This case follows an antibody Fv, a paired heavy-chain and light-chain variable domain, against a bacterial cupin type-2 domain-containing protein. Residues are numbered sequentially along each chain shown.

Target sequence: MSSFRARWDDLPEREVLTNNFRTAMTGKETGVNRIRWIHPTVVPTHSHPDCEQTVIVTKGRIIFTVEDDEFTLEPGEIAILPRNVPHGGRSIEGEAEFIEIFAPTRIENLLGFVGSSSMPDPDEGTGA

Starting antibody, heavy chain then light chain: VH: EVKLVESGGGLGQPGGSLRLSCATSGFTLSKYAMNWARQPPGKALEWLGFILDKFHGETTEYSASVKGRFTISRDNSQGILYLQMNTLRAEDSATYYCARGNPKGFDYWGQGTSVTVSS VL: DVLMTQTPLSLPVSLGDQASISCRFSQSSPYGDPSYFLEWYLQKSGQSPKLLIYKASDRASGVPDRFSGSGSGTDFTLKISRVEAEDLGVYYCFQGLRLPLTFGGGTKLEIK

Predicted structure:
């Protein structure tokens, strides 16, 4: 398995808020998360002074709040949040998934992964 | 069985350098985040920094007390974790531990290696 | 920084007593619930720390069920239902929620 690619389902996933699950992979310049929400999920309003965030919905629908505005994001829709823009969100129903991209990468998104990876060890097949 | 063994401690001079090693066995080092912590005599544990696993970029982070002076690195093929300690200070005197990271916590620790920096 | 305030600093007990140790986070995060990132460690005299509890309440492998962790928000408690001699030592809480990662100041469990 190449160090340049992975499958989301092969990477470890960690619940970081109630019903809010994060999988992460980072490059040198950007960090990428897959976020999975199970209803009900709420992410309180916050902002990022040191990075820009992109959200791309891939499954289900979410309510996204930006400053004083609230809107629904559906699969294929994108939101881009420059530094310091307040934002948050909540689930609507069932399960939703979206990709987050941070530039530069946010190290705090990796704190749930201060442990082992679920990825197969490249060396595991040598003993078989 | 997972095993961690620190070495390289001893007497250091202010402004000098030491390199600590943590020999690992029983697991594939590149798959795990690894941590360094220290404990001055009679004092609380202090986290110093980590190096993340290969799939999380082997990203390093440090506590403010050592950032810019200490560097964490590792040799995955030999299974050895390192702590390079530069610009030593008297307050760096402590027992130094390496610990294996796990989403369930620091599940294995070494026995520690003592560092004394003359005042 | 997230400050981890442990109380008490010293907890004298008789064997068989219940013991209770408190740990408080100075702040929370919209990126993670403190309870998912709160751990407890025991360091016996002359030994390395050992993991007792992770995710605030889950016991690590081999940890007796007389140890229990609880709490929510930023306030957490470790309880030992019946203290045994092997439980003596210094207890540390730890947070992995925000950088820098931090330990509490420690609570020494000792015979009175």

No laboratory measurement stands behind this account: the structures, and every judgement of better or worse, were computed by a model.

The site combined several kinds of surface. R14 to L17 and R22 to T26 lay in strands, with R22 and R106 supplying positive charge beside H46 and H48. Nearby, I107, L110, L111 and V114 formed a greasy patch, and a loop ran from G112 to D123. In the starting model, light-chain CDR-L1 covered the first strand, the histidines and R106. Light-chain L99 and L101 and heavy-chain F50 and L52 met the greasy patch, while heavy-chain CDR-H1 and CDR-H3 lay along the loop.

The first variant carried a light-chain swap in CDR-L1, Y31→D. It was predicted to stabilize the complex, and it became the working design. Y31 had lain against H46, H48 and R106, with a hydrogen bond to H48. D31 gave up the histidine contacts but formed a salt bridge with R106, while its backbone still hydrogen-bonded to R22. An acid probably suited this basic corner better than a neutral ring.

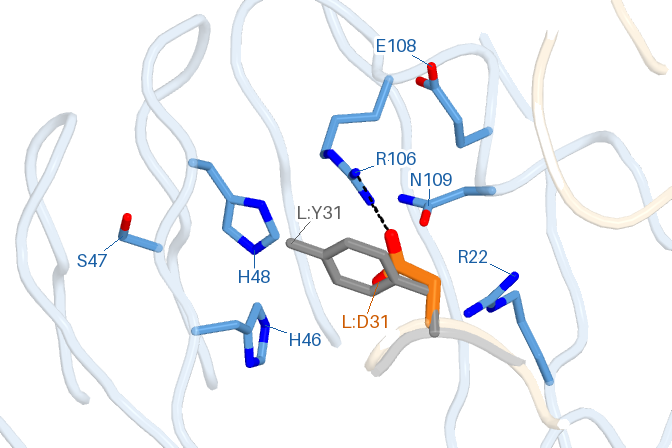
Light-chain Y31→D near target residues R22, H46, H48 and R106, with the old side chain in gray, the new one in orange and the target in blue. Throughout, dashed lines are the polar contacts of just the one model drawn; the discussion ignores those that don't recur across predictions.

Next came three heavy-chain swaps together: G26→A and A33→S in CDR-H1, and N102→E in CDR-H3. Predicted affinity was essentially unchanged, so the working design stayed as it was. S33 kept A33's contact with V114 and added a hydrogen bond to the backbone of G115. E102 retained the backbone pairing with V114, and residue 26 had no steady contact in either form. The extra hydrogen bond brought no visible gain, though the three effects cannot be separated.

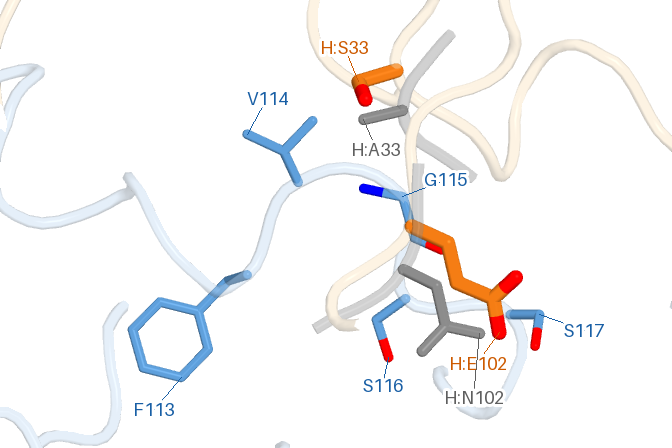
Heavy-chain A33→S and N102→E near target residues V114, G115 and S116.

Another triple variant joined heavy-chain K31→N and Y32→N, both in CDR-H1, with light-chain G32→I in CDR-L1. The modelled interaction was about as strong as before, and the swaps were not kept. K31 had rested on M119 and Y32 on P122; N31 instead paired backbone to backbone with S117, while N32 only grazed G115. Light-chain I32 made slight contact with V16, L17 and R22. New contacts elsewhere, including heavy-chain F55 with T26, may have offset the losses.

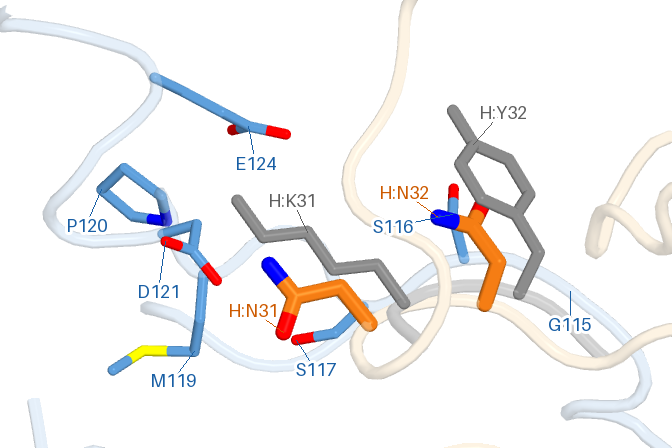
Heavy-chain K31→N and Y32→N near target residues G115, S117, M119 and D121.

A single light-chain swap followed in CDR-L1, G32→W. It is expected to reduce affinity, and the working design was retained. G32 had made only light contact with V16 and L17. The model could not place W32 reliably, so no contact explains the loss; the great bulk of tryptophan beside that strand is one plausible cause.

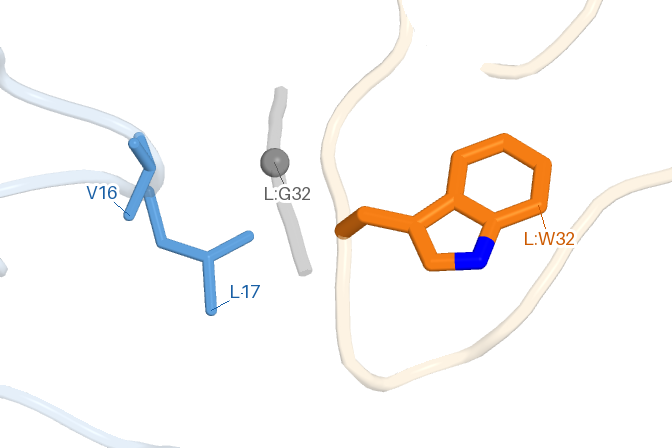
Light-chain G32→W near target residues V16 and L17.

Light-chain F37, also in CDR-L1, was then changed: F37→L. The predicted effect was strongly negative, and F37 was kept. Its ring had lain against R14 and V16, whereas the position of L37 was uncertain. Leucine is greasy too, but smaller and not aromatic, so it may have filled this space poorly.

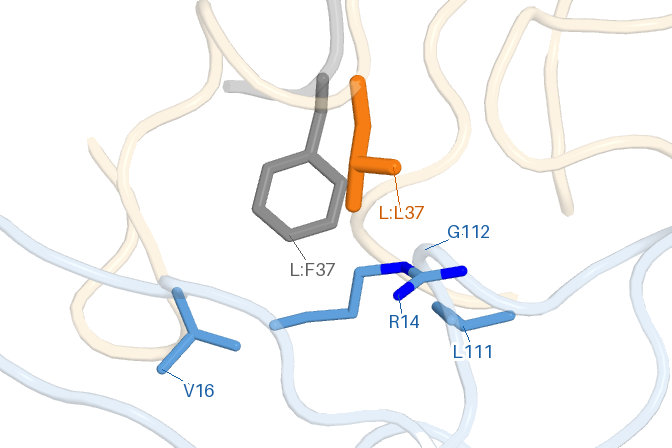
Light-chain F37→L near target residues R14, V16 and L111.

In CDR-L3, the light-chain swap was L101→F. This variant was predicted to destabilize the complex severely, and the working design did not change. L101 had nestled against L111 in the greasy patch. F101 had no dependable placement, so the contacts leave the cause open, although a larger ring may not have fitted where leucine did.

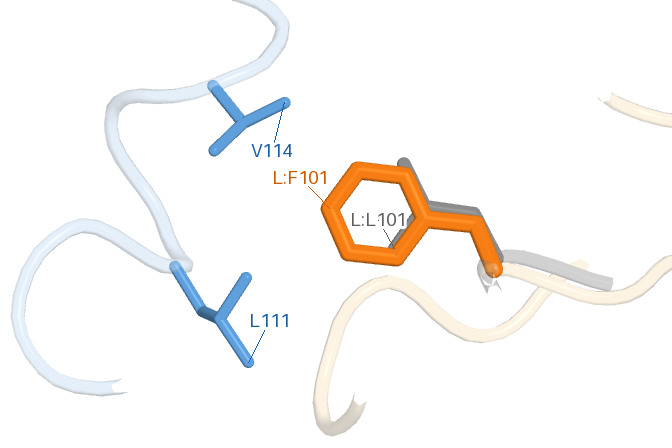
Light-chain L101→F near target residues L111 and V114.

The heavy-chain swap P103→S, in CDR-H3, came next. Predicted affinity hardly moved, and P103 remained. Proline had touched G115 and S116; serine made only faint contact with R14, G112 and S116. That so little changed suggests the proline contacts contributed modestly.

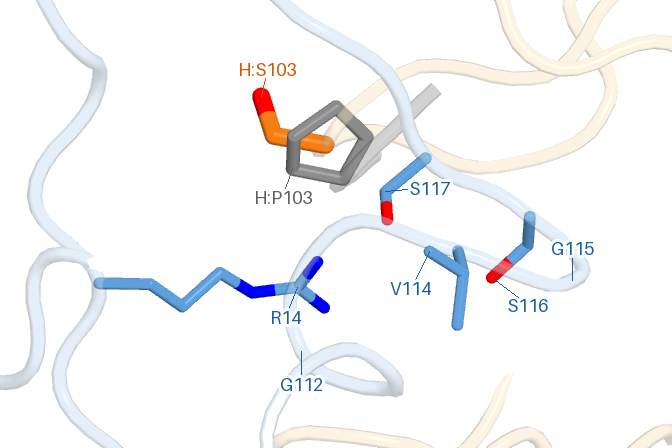
Heavy-chain P103→S near target residues R14, G112, G115 and S116.

Attention returned to light-chain position 31 with D31→E. Predicted affinity was higher, and E31 entered the working design. Both acids formed a salt bridge with R106, but E31 also hydrogen-bonded to H46 and lay against it. The backbone hydrogen bond from D31 to R22 was absent from the new model. Glutamate's extra length probably let it serve the arginine and the histidine together.

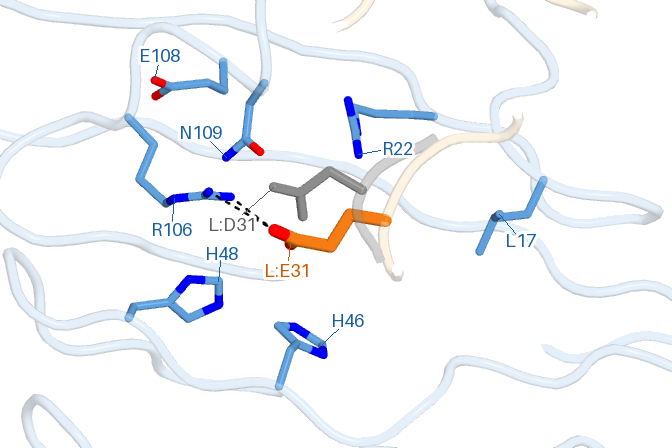
Light-chain D31→E near target residues R22, H46 and R106.

In heavy-chain CDR-H2, the swap was H56→N. The modelled interaction got stronger, and N56 was carried forward. H56 had bonded through its side chain to the backbone of A24 and touched F113; N56 bonded to the backbone of T26 and lay against T26 itself. Light-chain L99 also gained contacts with E108, while heavy-chain L52 lost L110 and P103 lost G115. The compact amide of asparagine may have suited this strand edge better than the histidine ring.

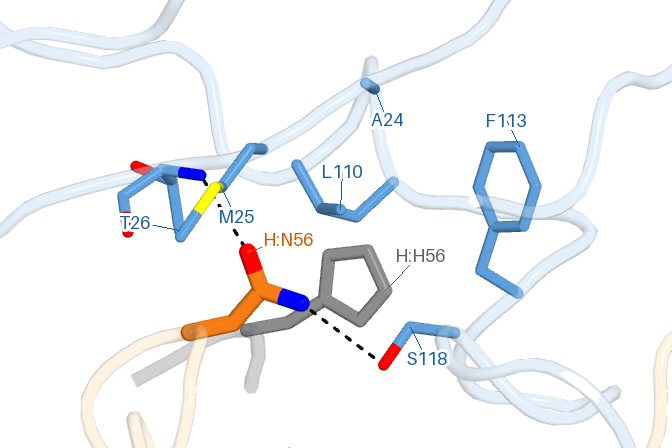
Heavy-chain H56→N near target residues A24, T26, L110 and F113.

Its neighbour in CDR-H2 was tested by the heavy-chain swap F55→V. The predicted effect was negligible, and F55 stayed. The phenylalanine had reached M1, S3, M25 and M119, whereas V55 kept only M25. Heavy-chain K54 picked up M1. Losing so much contact without a penalty suggests that the aromatic ring was not essential here.

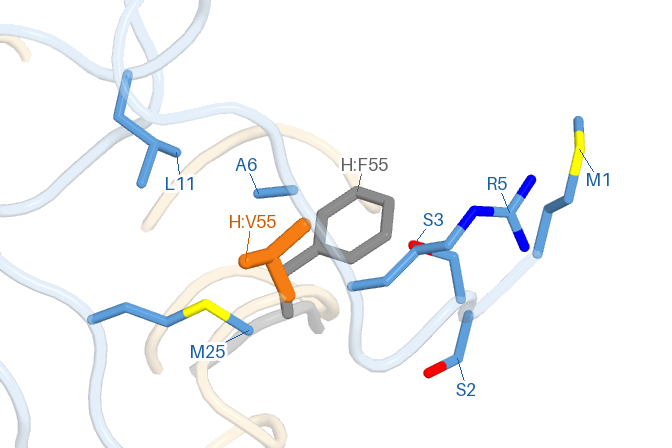
Heavy-chain F55→V near target residues M1 and M25.

The following variant combined heavy-chain N102→S and P103→E, both in CDR-H3, with light-chain G96→V in CDR-L3. It is expected to enhance affinity, and all three swaps joined the working design. N102 had hydrogen-bonded to D121; S102 paired backbone to backbone with V114. E103 gave up the contact with S116 and formed a backbone hydrogen bond to R14, while residue 96 merely grazed L111 and G112 in both forms. An acid near R14 may have helped through charge, but the gain belongs to the set.

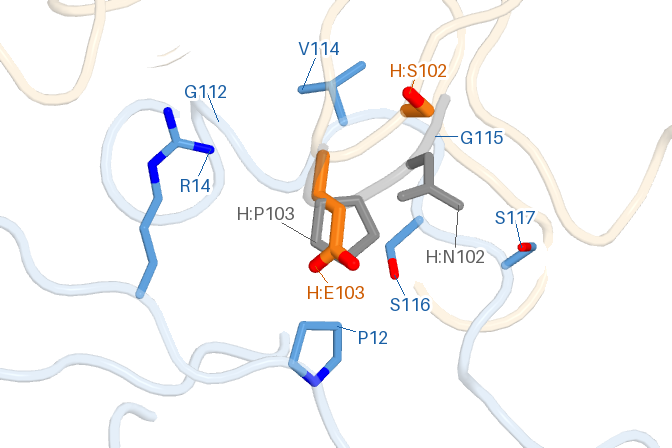
Heavy-chain N102→S and P103→E near target residues R14, V114 and S116.

Heavy-chain E103→P, in CDR-H3, was then paired with light-chain Y36→D, in CDR-L1. Predicted affinity was lower, and neither swap was adopted. P103 kept the backbone hydrogen bond to R14, as did D36. What vanished was Y36's hydrogen bond to E15 and its contact with E15, V16 and L17. Placing an acid beside E15 probably invited repulsion, though the loss of E103 may have contributed.

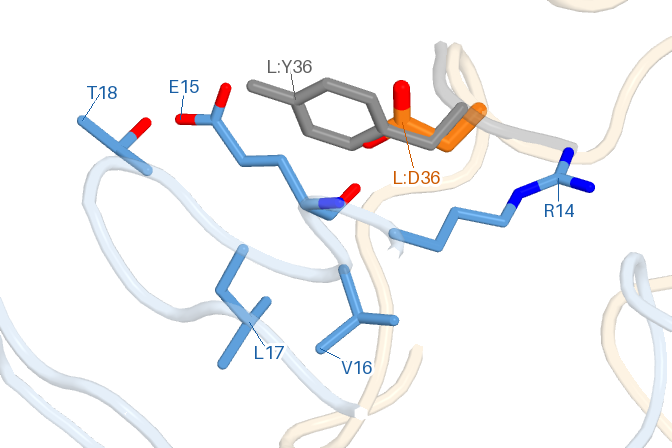
Light-chain Y36→D near target residues R14, E15, V16 and L17.

Two earlier positions were revisited together: heavy-chain N56→Q, in CDR-H2, and light-chain E31→Y, in CDR-L1. The modelled interaction became far weaker, and the working design held. Q56 kept the hydrogen bond to the backbone of T26 and gained contact with M25 and L110. Y31, by contrast, lost the salt bridge with R106 and the hydrogen bond to H46, touching only L17 and H46. Loss of the negative charge is the likelier reason, but the variant does not isolate it.

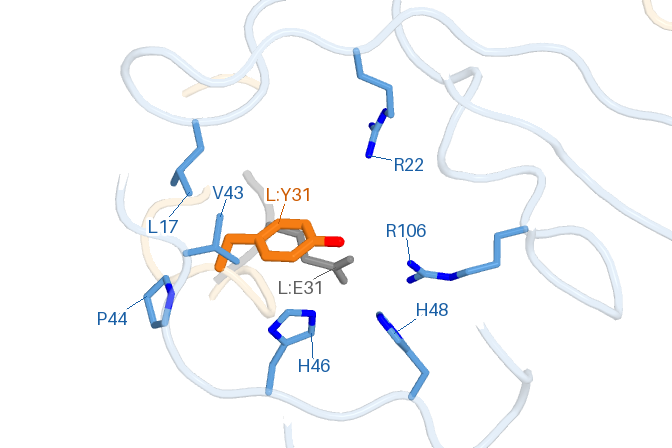
Light-chain E31→Y near target residues L17, R22, H46 and R106.

Another pair joined heavy-chain G57→A, in CDR-H2, with light-chain G32→N, in CDR-L1. This variant was predicted to stabilize the complex, and both swaps were carried forward. G57 had scarcely met K28, while A57 lay against G27 and K28. N32 hydrogen-bonded to R22, a contact G32 had no side chain to make. Either addition could have helped, and the credit stays shared.

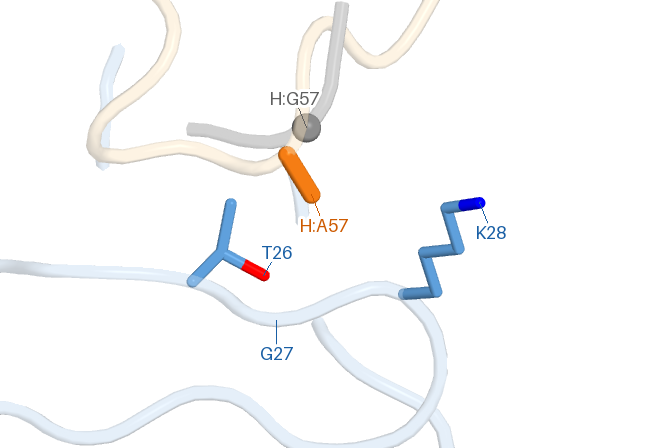
Heavy-chain G57→A near target residues T26, G27 and K28.

Light-chain position 32 was changed again, N32→E. Predicted affinity was much the same, and N32 remained. E32 replaced the hydrogen bond to R22 with a salt bridge and closer contact, but neighbouring light-chain D33 lost its contact with L17. That loss may have cancelled any benefit from the added charge.

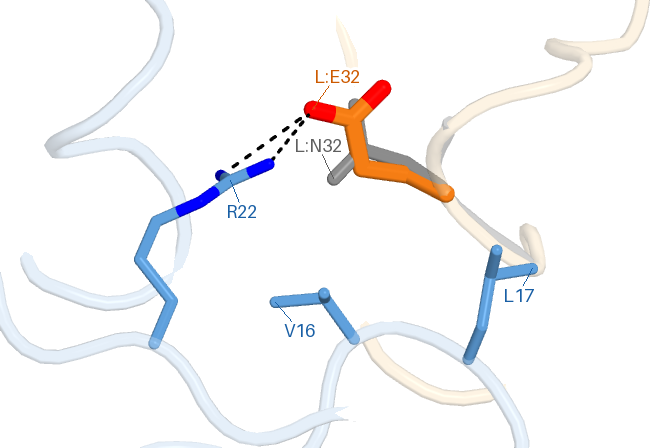
Light-chain N32→E near target residues V16, L17 and R22.

The best design overall was therefore the one carrying light-chain E31, N32 and V96 with heavy-chain N56, A57, S102 and E103. It was predicted to bind far better than the starting antibody, with a confidently modelled interface.

Final antibody, heavy chain then light chain: VH: EVKLVESGGGLGQPGGSLRLSCATSGFTLSKYAMNWARQPPGKALEWLGFILDKFNAETTEYSASVKGRFTISRDNSQGILYLQMNTLRAEDSATYYCARGSEKGFDYWGQGTSVTVSS VL: DVLMTQTPLSLPVSLGDQASISCRFSQSSPENDPSYFLEWYLQKSGQSPKLLIYKASDRASGVPDRFSGSGSGTDFTLKISRVEAEDLGVYYCFQVLRLPLTFGGGTKLEIK

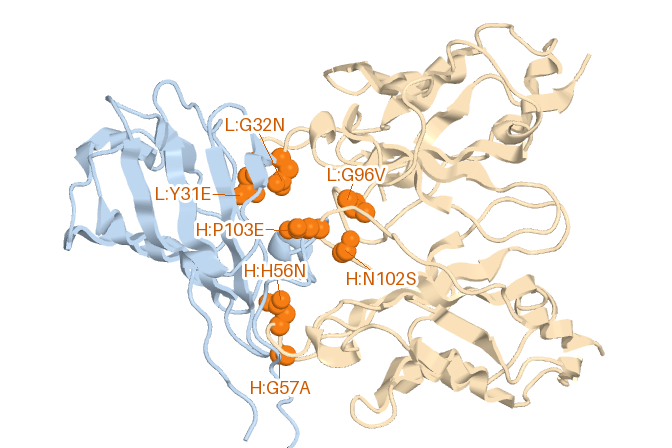
The whole final complex, with the target in pale blue, the antibody in pale orange and the side chains that differ from the start as orange spheres.

The predictions favor a binder that answers this target's basic corner with acid. At light-chain position 31, aspartate was preferred to tyrosine and glutamate to aspartate, with R106 and H46 as partners. At light-chain 32, facing R22, a modest polar side chain seems suitable: asparagine arrived in a successful pair and glutamate did equally well, but tryptophan should be avoided.

The hydrophobic positions call for shape as well as greasiness. Light-chain F37, against R14 and V16, should stay aromatic rather than become leucine, and light-chain L101, against L111, should stay leucine rather than become phenylalanine. Light-chain Y36 is best kept beside E15, where an acid looks risky, though that swap was tested only in company.

On the heavy chain, asparagine at position 56 was favored over histidine for reaching the backbone of T26; glutamine there remains unresolved. Alanine at 57 and glutamate at 103 belonged to improved combinations, so their separate worth is unproven. Position 55 accepted either phenylalanine or valine, which makes it a less pressing place to seek gains than the acidic contact with R106 or the well-fitted light-chain hydrophobic residues.